# Editing a nanobody against L-fucose mutarotase

The target was L-fucose mutarotase from Acidobacteriota.

Target sequence: MKKSAPKKSRVSKKNKRYCLTLDLKNDPKLIAEYKKYHEKIWPEITRSITGSGIVDLEIYLLGTRMFMIMEVNGKFSFEAKSKADESNPKVQEWEQLMWKFQQPLPQAKPGQKWMLMDRIFKLES

Starting nanobody, numbered sequentially along the chain: QVQLVESGGGLVQPGGSLRLSCAASGFSSLSGDAGWYRQAPGKQRELVARFNSKGETNYADSVKGRFTISGDNAKNTVYLQMNSLKPEDTAVYYCNAERLLKTLLNIYLDYWGQGTQVTVSS

Every structure and binding outcome described here was predicted by computation, and none was measured.

## CDR3 and the target's hydrophobic pocket

The first candidate made two edits in the nanobody's CDR3 loop, E to D at position 98 and L to F at position 105. Predicted affinity increased. The shorter acid at 98 kept the salt bridge to target K109. At 105, leucine had rested against target M68, M70 and W114, with a backbone hydrogen bond to W114. Phenylalanine retained all of this and also reached target I54, L57 and F78. Better filling of this hydrophobic pocket seems the likelier explanation, although the edits were not tested separately. Both were carried forward in the current lead.

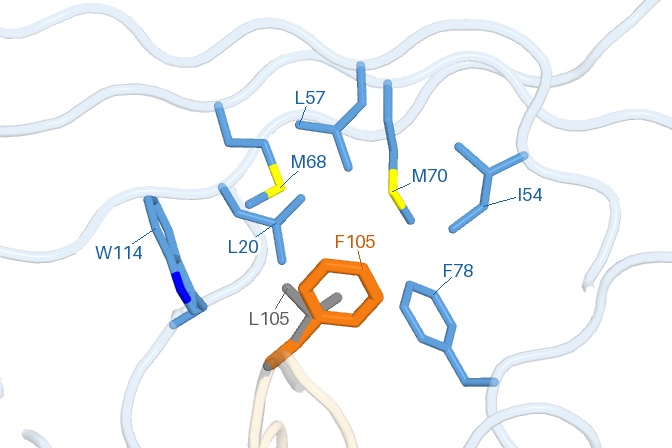
L to F at position 105, with the old side chain in gray, the new one in orange, and target residues including I54, M68, M70, F78 and W114 in blue. Throughout, dashed lines are the polar contacts of just the one model drawn; some don't hold up in repeat predictions, and the text doesn't count them.

Next came L to W at position 101, which left predicted affinity about the same. Leucine had lain against F78 and E79 on a target helix, whereas tryptophan met E79 and S82. Nearby, binder I107 lost its contact with target W114, and binder Y111 no longer rested against target E79. The larger ring apparently rearranged contacts for no net benefit, and it was not kept.

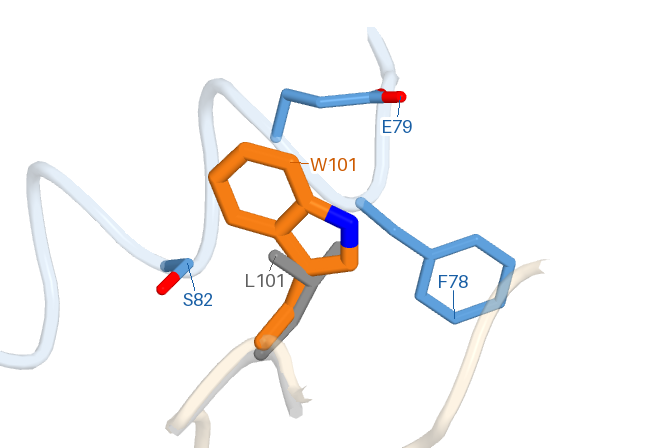
L to W at position 101, beside target F78, E79 and S82.

Pairing L to I at position 104 with Y to V at position 108 also made little difference to predicted affinity. Isoleucine kept the contacts with target I49 and V91 and the backbone hydrogen bond to D85, but exchanged I45 and W94 for K81. Valine still touched target K109 and Q112, though it lacked tyrosine's hydrogen bond to the P110 backbone. Binder I107 also lost touch with target L116. The edits may each have been tolerated, or may have offset one another. The current lead stayed.

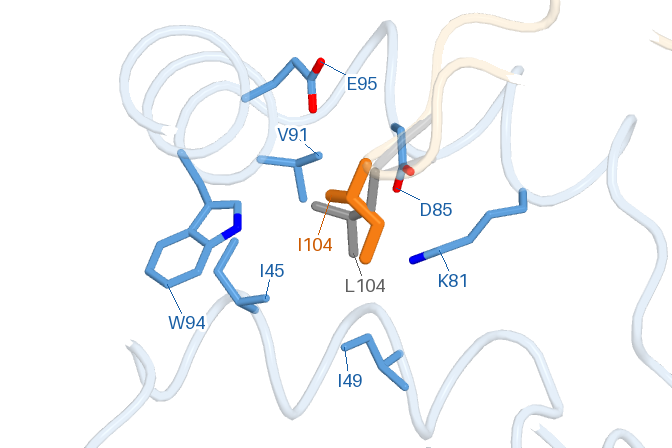
L to I at position 104, among target I45, I49, K81, D85, V91 and W94.

A candidate with S to I at position 53, in CDR2, and I to W at position 107 was expected to reduce affinity. Position 53 gave up only a glancing contact with target P110. At 107, isoleucine had sat against target F78, W114 and L116, while tryptophan met L20, M70, F76, F78 and K81. Meanwhile binder F105 lost target I54, M70 and F78. This suggests that the bulky indole competed with F105 for the same pocket, though the edit at 53 may have contributed.

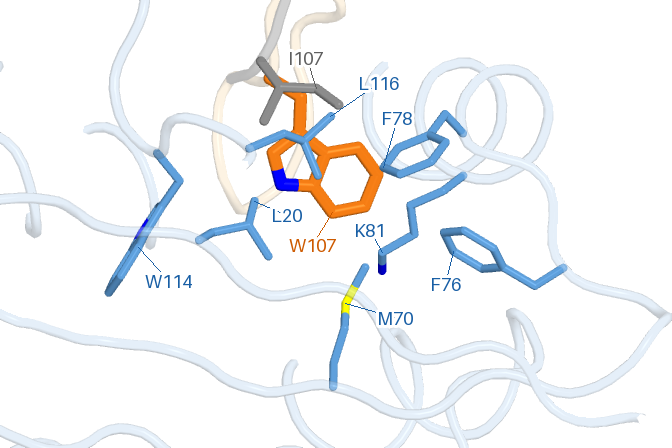
I to W at position 107, with target L20, M70, F76, F78, K81, W114 and L116.

With K to P at position 102 and L to I at position 104, predicted affinity was essentially unchanged. Proline preserved lysine's contact with target E86 and its backbone hydrogen bond to S82. Isoleucine again held on to target I49, V91 and D85 while losing I45 and W94, and binder T103 lost target K81. The surviving backbone bonds may explain why the loop accommodated the pair. Neither edit was adopted.

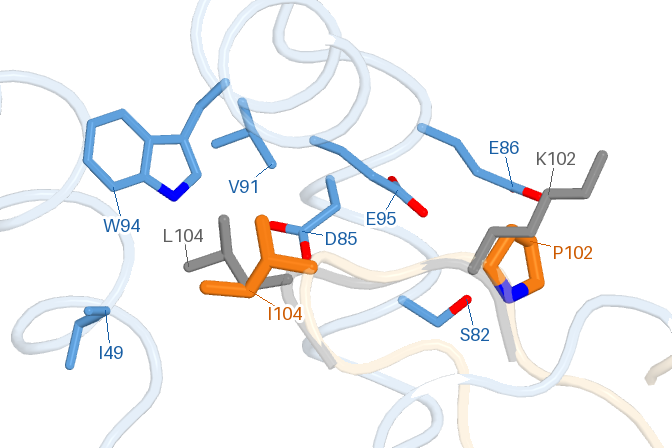
K to P at position 102 and L to I at position 104, with target I49, S82, D85, E86, V91 and W94.

## The target loop around K109

In CDR1, D to T at position 33 had no appreciable effect on predicted affinity. Aspartate had formed a salt bridge with target K109, and the neutral threonine only grazed that lysine. The bridge appeared dispensable, perhaps because binder D98 offered the same lysine another acidic partner. The current lead kept its aspartate.

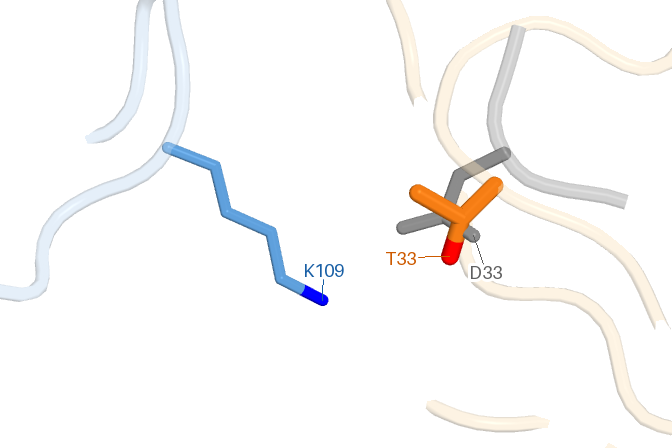
D to T at position 33, next to target K109.

Predicted affinity also held steady after Y to S at position 108. Serine touched target Q112, but lost tyrosine's contact with K109 and its hydrogen bond to the P110 backbone. Elsewhere, binder L100 picked up target Q112, and binder Y111 stopped leaning on target E79. The aromatic ring at 108 therefore seemed inessential, but serine offered no advantage and was set aside.

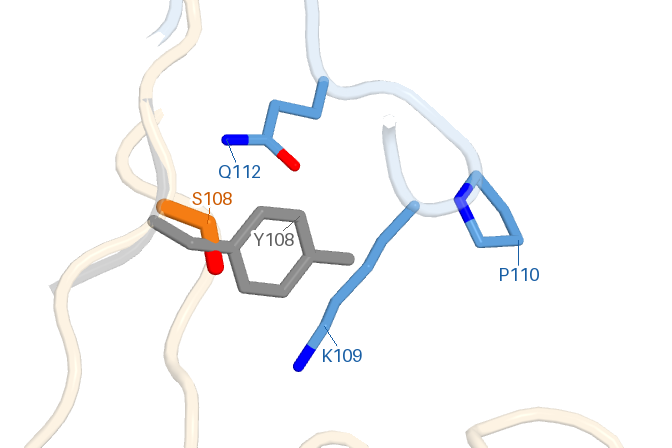
Y to S at position 108, alongside target K109, P110 and Q112.

## Around target F78 and E79

The next candidate combined L to M at position 109 with Y to K at position 111, and predicted affinity decreased. Methionine contacted target F78 just as leucine had. The visible difference was at binder position 111, where tyrosine had both lain against target E79 and hydrogen-bonded to it. Lysine hardly reached that glutamate, despite its complementary charge. The contacts pointed toward the lost tyrosine, but this pair alone could not settle the cause.

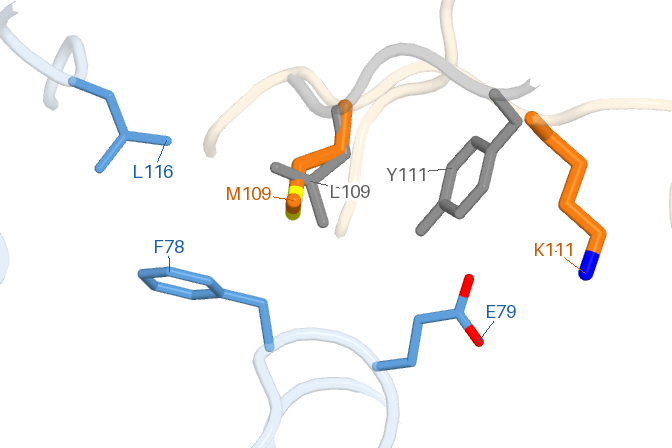
L to M at position 109 and Y to K at position 111, with target F78, E79 and L116.

A single edit, I to A at position 107, was expected to reduce affinity sharply. Isoleucine had nestled against target F78, W114 and L116, a hydrophobic patch that alanine's methyl group could scarcely cover. The edited nanobody could not be placed reliably on the target, so its contacts are unknown. A reasonable inference is that binder I107 served as an anchor for the loop.

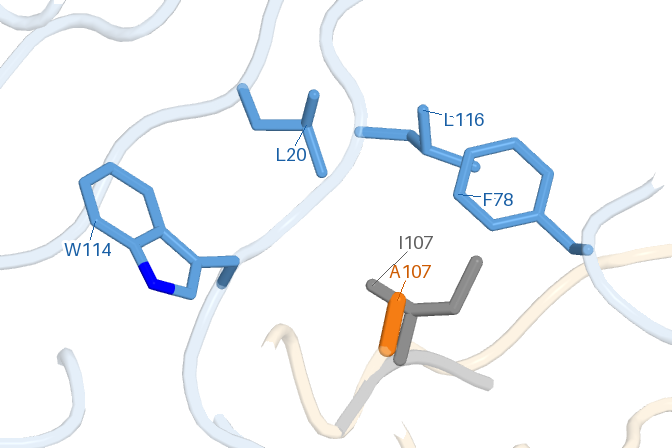
I to A at position 107, with target L20, F78, W114 and L116.

Putting F to L at position 105 together with Y to F at position 108 lowered predicted affinity. Leucine returned to its original contacts with target M68, M70 and W114, giving up I54, L57 and F78. Phenylalanine at 108 stayed against target K109 and Q112 but had no hydroxyl for the P110 backbone. Since serine had lost that same bond without evident cost, the less completely filled pocket at 105 was the more plausible cause.

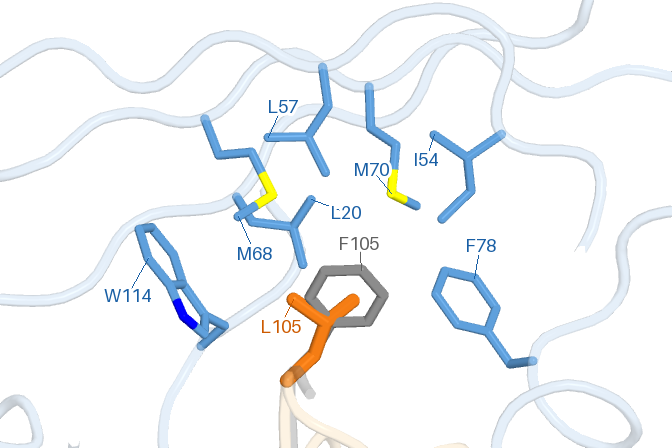
F to L at position 105, surrounded by target I54, L57, M68, M70, F78 and W114.

Y to K at position 111 was then tried alone, and predicted affinity fell. Tyrosine's hydrogen bond and close fit with target E79 disappeared, and lysine found no lasting partner. This edit was thus unfavorable even without methionine at binder position 109. Opposite charges do not guarantee a salt bridge: a flexible lysine may remain in water, whereas tyrosine presents a rigid surface along with its hydrogen bond donor.

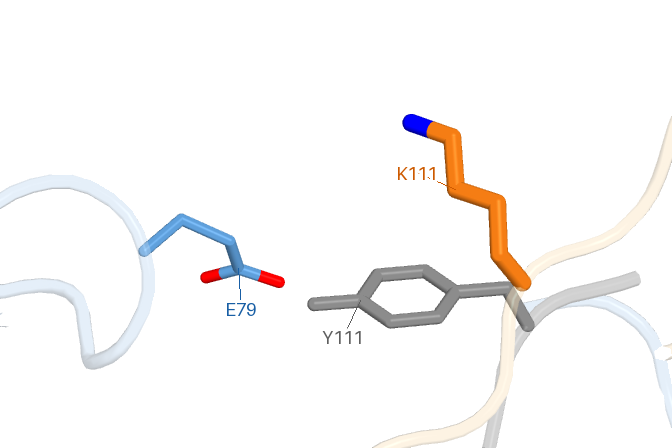
Y to K at position 111, near target E79.

## The target helix at D85 and the adjoining pocket

T to S at position 103, combined with L to I at position 104, was expected to enhance affinity. Serine kept threonine's contacts with target K81 and S82 and added D85. Isoleucine retained target I49 and the backbone bond to D85, trading I45, V91 and W94 for K81 and E95. Next door, binder F105 gained target F76 and lost L57.

Isoleucine at 104 had brought no predicted gain in two earlier pairings, so removing threonine's methyl group may have let this stretch settle differently against the helix. Serine was never tested alone, however, and the credit belongs to the pair. Both edits entered the current lead.

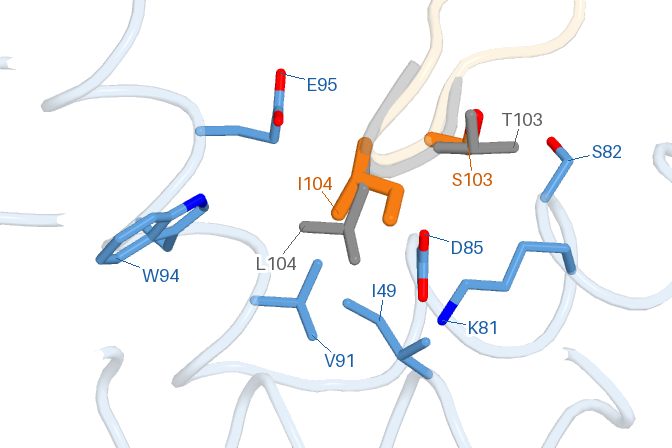
T to S at position 103 and L to I at position 104, with target residues including I49, K81, S82, D85 and E95.

From there, I to V at position 104 and F to Y at position 105 decreased predicted affinity. Valine, one carbon smaller, kept the backbone bond to target D85 but lost I49, K81 and E95. Tyrosine held target I54, M68, K81 and W114 while losing M70, F76 and F78. Either edit could have been responsible, since one shortened a hydrophobic side chain and the other brought a polar hydroxyl to a largely nonpolar pocket.

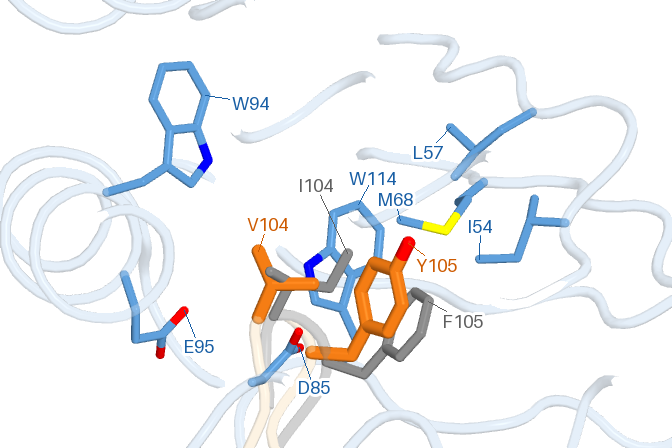
I to V at position 104 and F to Y at position 105, with target residues including I54, M68, D85, E95 and W114.

Predicted affinity also dropped with S to D at position 103. Aspartate still touched target S82 and D85, but it lost K81 and placed its negative charge close to that of D85. Binder F105 lost target F76 as well. New contacts from binder L101 to target S82, and from binder L109 to target E79, evidently did not compensate. Repulsion between the two acids is the simplest reading, and serine stayed.

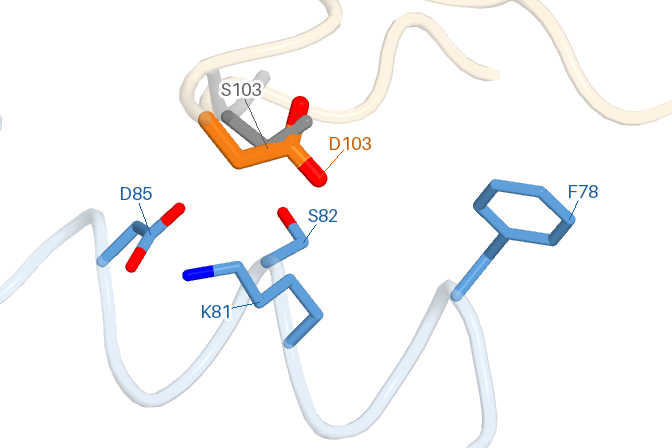
S to D at position 103, facing target F78, K81, S82 and D85.

## Along the target loop from K109 to K113

Another candidate carried N to A at position 106 and Y to V at position 111. Its predicted affinity decreased steeply. Alanine preserved the contact and backbone pairing with target K113, but could not replace asparagine's hydrogen bond to the backbone of target G111. Valine, meanwhile, lost tyrosine's hold on target E79. Removing polar attachments at two separate parts of the site may explain the size of the drop, although the share due to position 106 is unknown.

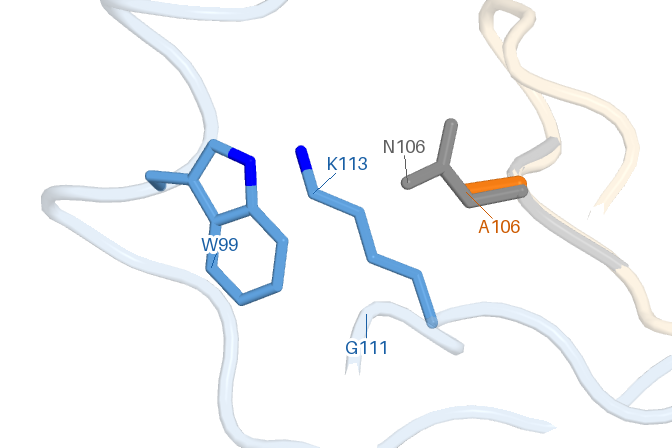
N to A at position 106, with target W99, G111 and K113.

On its own, Y to V at position 108 increased predicted affinity. Valine kept the contacts with target K109 and Q112 and gave up the hydrogen bond to P110. Other binder loops engaged that proline instead: S31 in CDR1 hydrogen-bonded to its backbone, and S53 in CDR2 settled against it. Binder I107 lost target L116.

The compact side chain may have let those loops approach while still covering target K109, which serine had not done. Context seemed to matter, because the same valine had brought no gain alongside I104 when binder position 103 was still threonine. This time it joined the current lead.

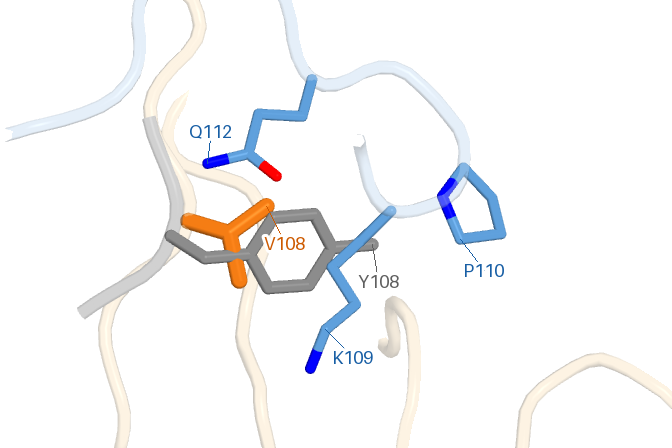
Y to V at position 108, beside target K109, P110 and Q112.

## CDR1 and the contact at target S82 and E86

G to S at position 32, in CDR1, together with K to P at position 102, was expected to reduce affinity. Glycine had lightly brushed target K109 and P110, while serine made no consistent contact. Proline reproduced lysine's backbone bond to target S82 and its contact with E86. These small differences did not clearly explain the result. Both edits restrict backbone freedom, which may have played a part.

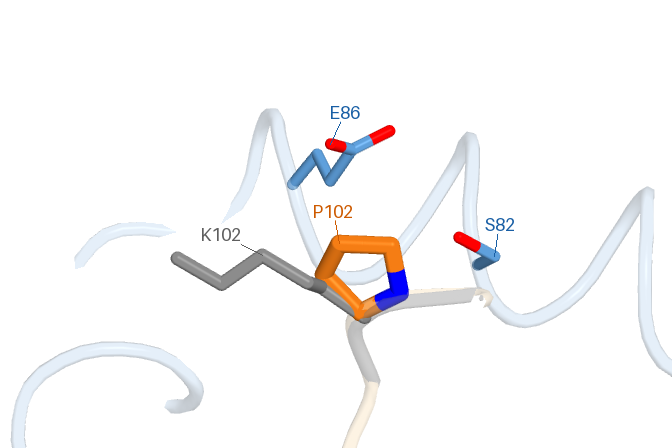
K to P at position 102, next to target S82 and E86.

When S to T at position 28 accompanied K to P at position 102, predicted affinity decreased too. Neither residue at 28 made a stable contact, and proline again kept target S82 and E86. Binder D98 gained packing against target K109, but binder S31 lost its hydrogen bond to target P110. Proline was common to both of these candidates, yet it had been tolerated in an earlier pairing, so the CDR1 edits could not be ruled out. The current lead was retained.

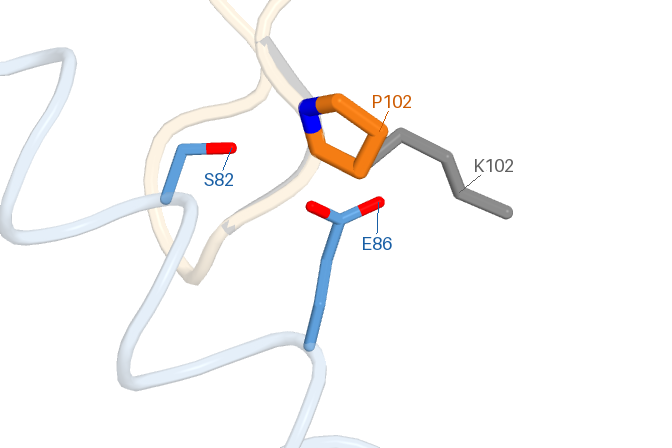
K to P at position 102, shown with target S82 and E86.

## What this target wants from a binder

The best design overall carried five edits: E to D at position 98, T to S at 103, L to I at 104, L to F at 105 and Y to V at 108. Its predicted affinity was much higher than that of the starting nanobody, and its interface was modelled with moderate confidence.

Final sequence: QVQLVESGGGLVQPGGSLRLSCAASGFSSLSGDAGWYRQAPGKQRELVARFNSKGETNYADSVKGRFTISGDNAKNTVYLQMNSLKPEDTAVYYCNADRLLKSIFNIVLDYWGQGTQVTVSS

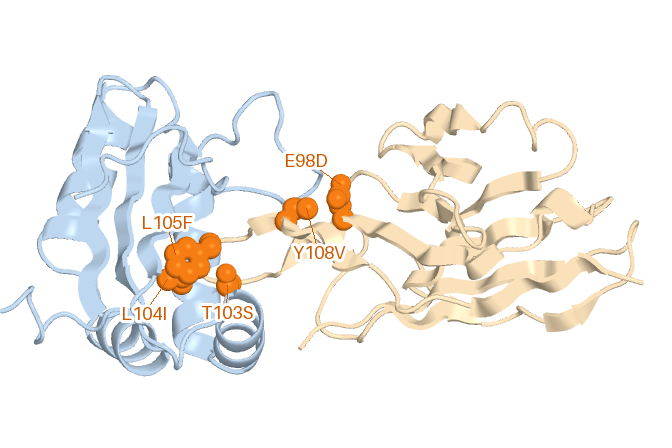
The whole final complex, with the target in pale blue, the binder in pale orange, and side chains that differ from the start as orange spheres.

The predictions favor an interface carried by CDR3, with hydrophobic side chains of well-matched size at its center. On the binder, that means phenylalanine at 105 for the pocket around target M68, M70 and F78, isoleucine at 107 against target F78 and W114, and isoleucine at 104 paired with a small, neutral serine at 103.

Around that core, they favor tyrosine at binder position 111 for target E79, and a compact valine at 108, which appears to let CDR1 and CDR2 reach target P110. The best design also kept an acid at 98 for target K109 and asparagine at 106 for the backbone of target G111, though neither was tested in isolation. Backbone hydrogen bonds tied the loop to target S82, D85, K113 and W114.

The clearest things to avoid, according to the predictions, are alanine at binder position 107, aspartate at 103 and lysine at 111. Paired edits also cast doubt on tryptophan at 107, leucine or tyrosine at 105, valine at 104 and proline at 102, and they argue strongly against giving up the side-chain hydrogen bonds at 106 and 111 together.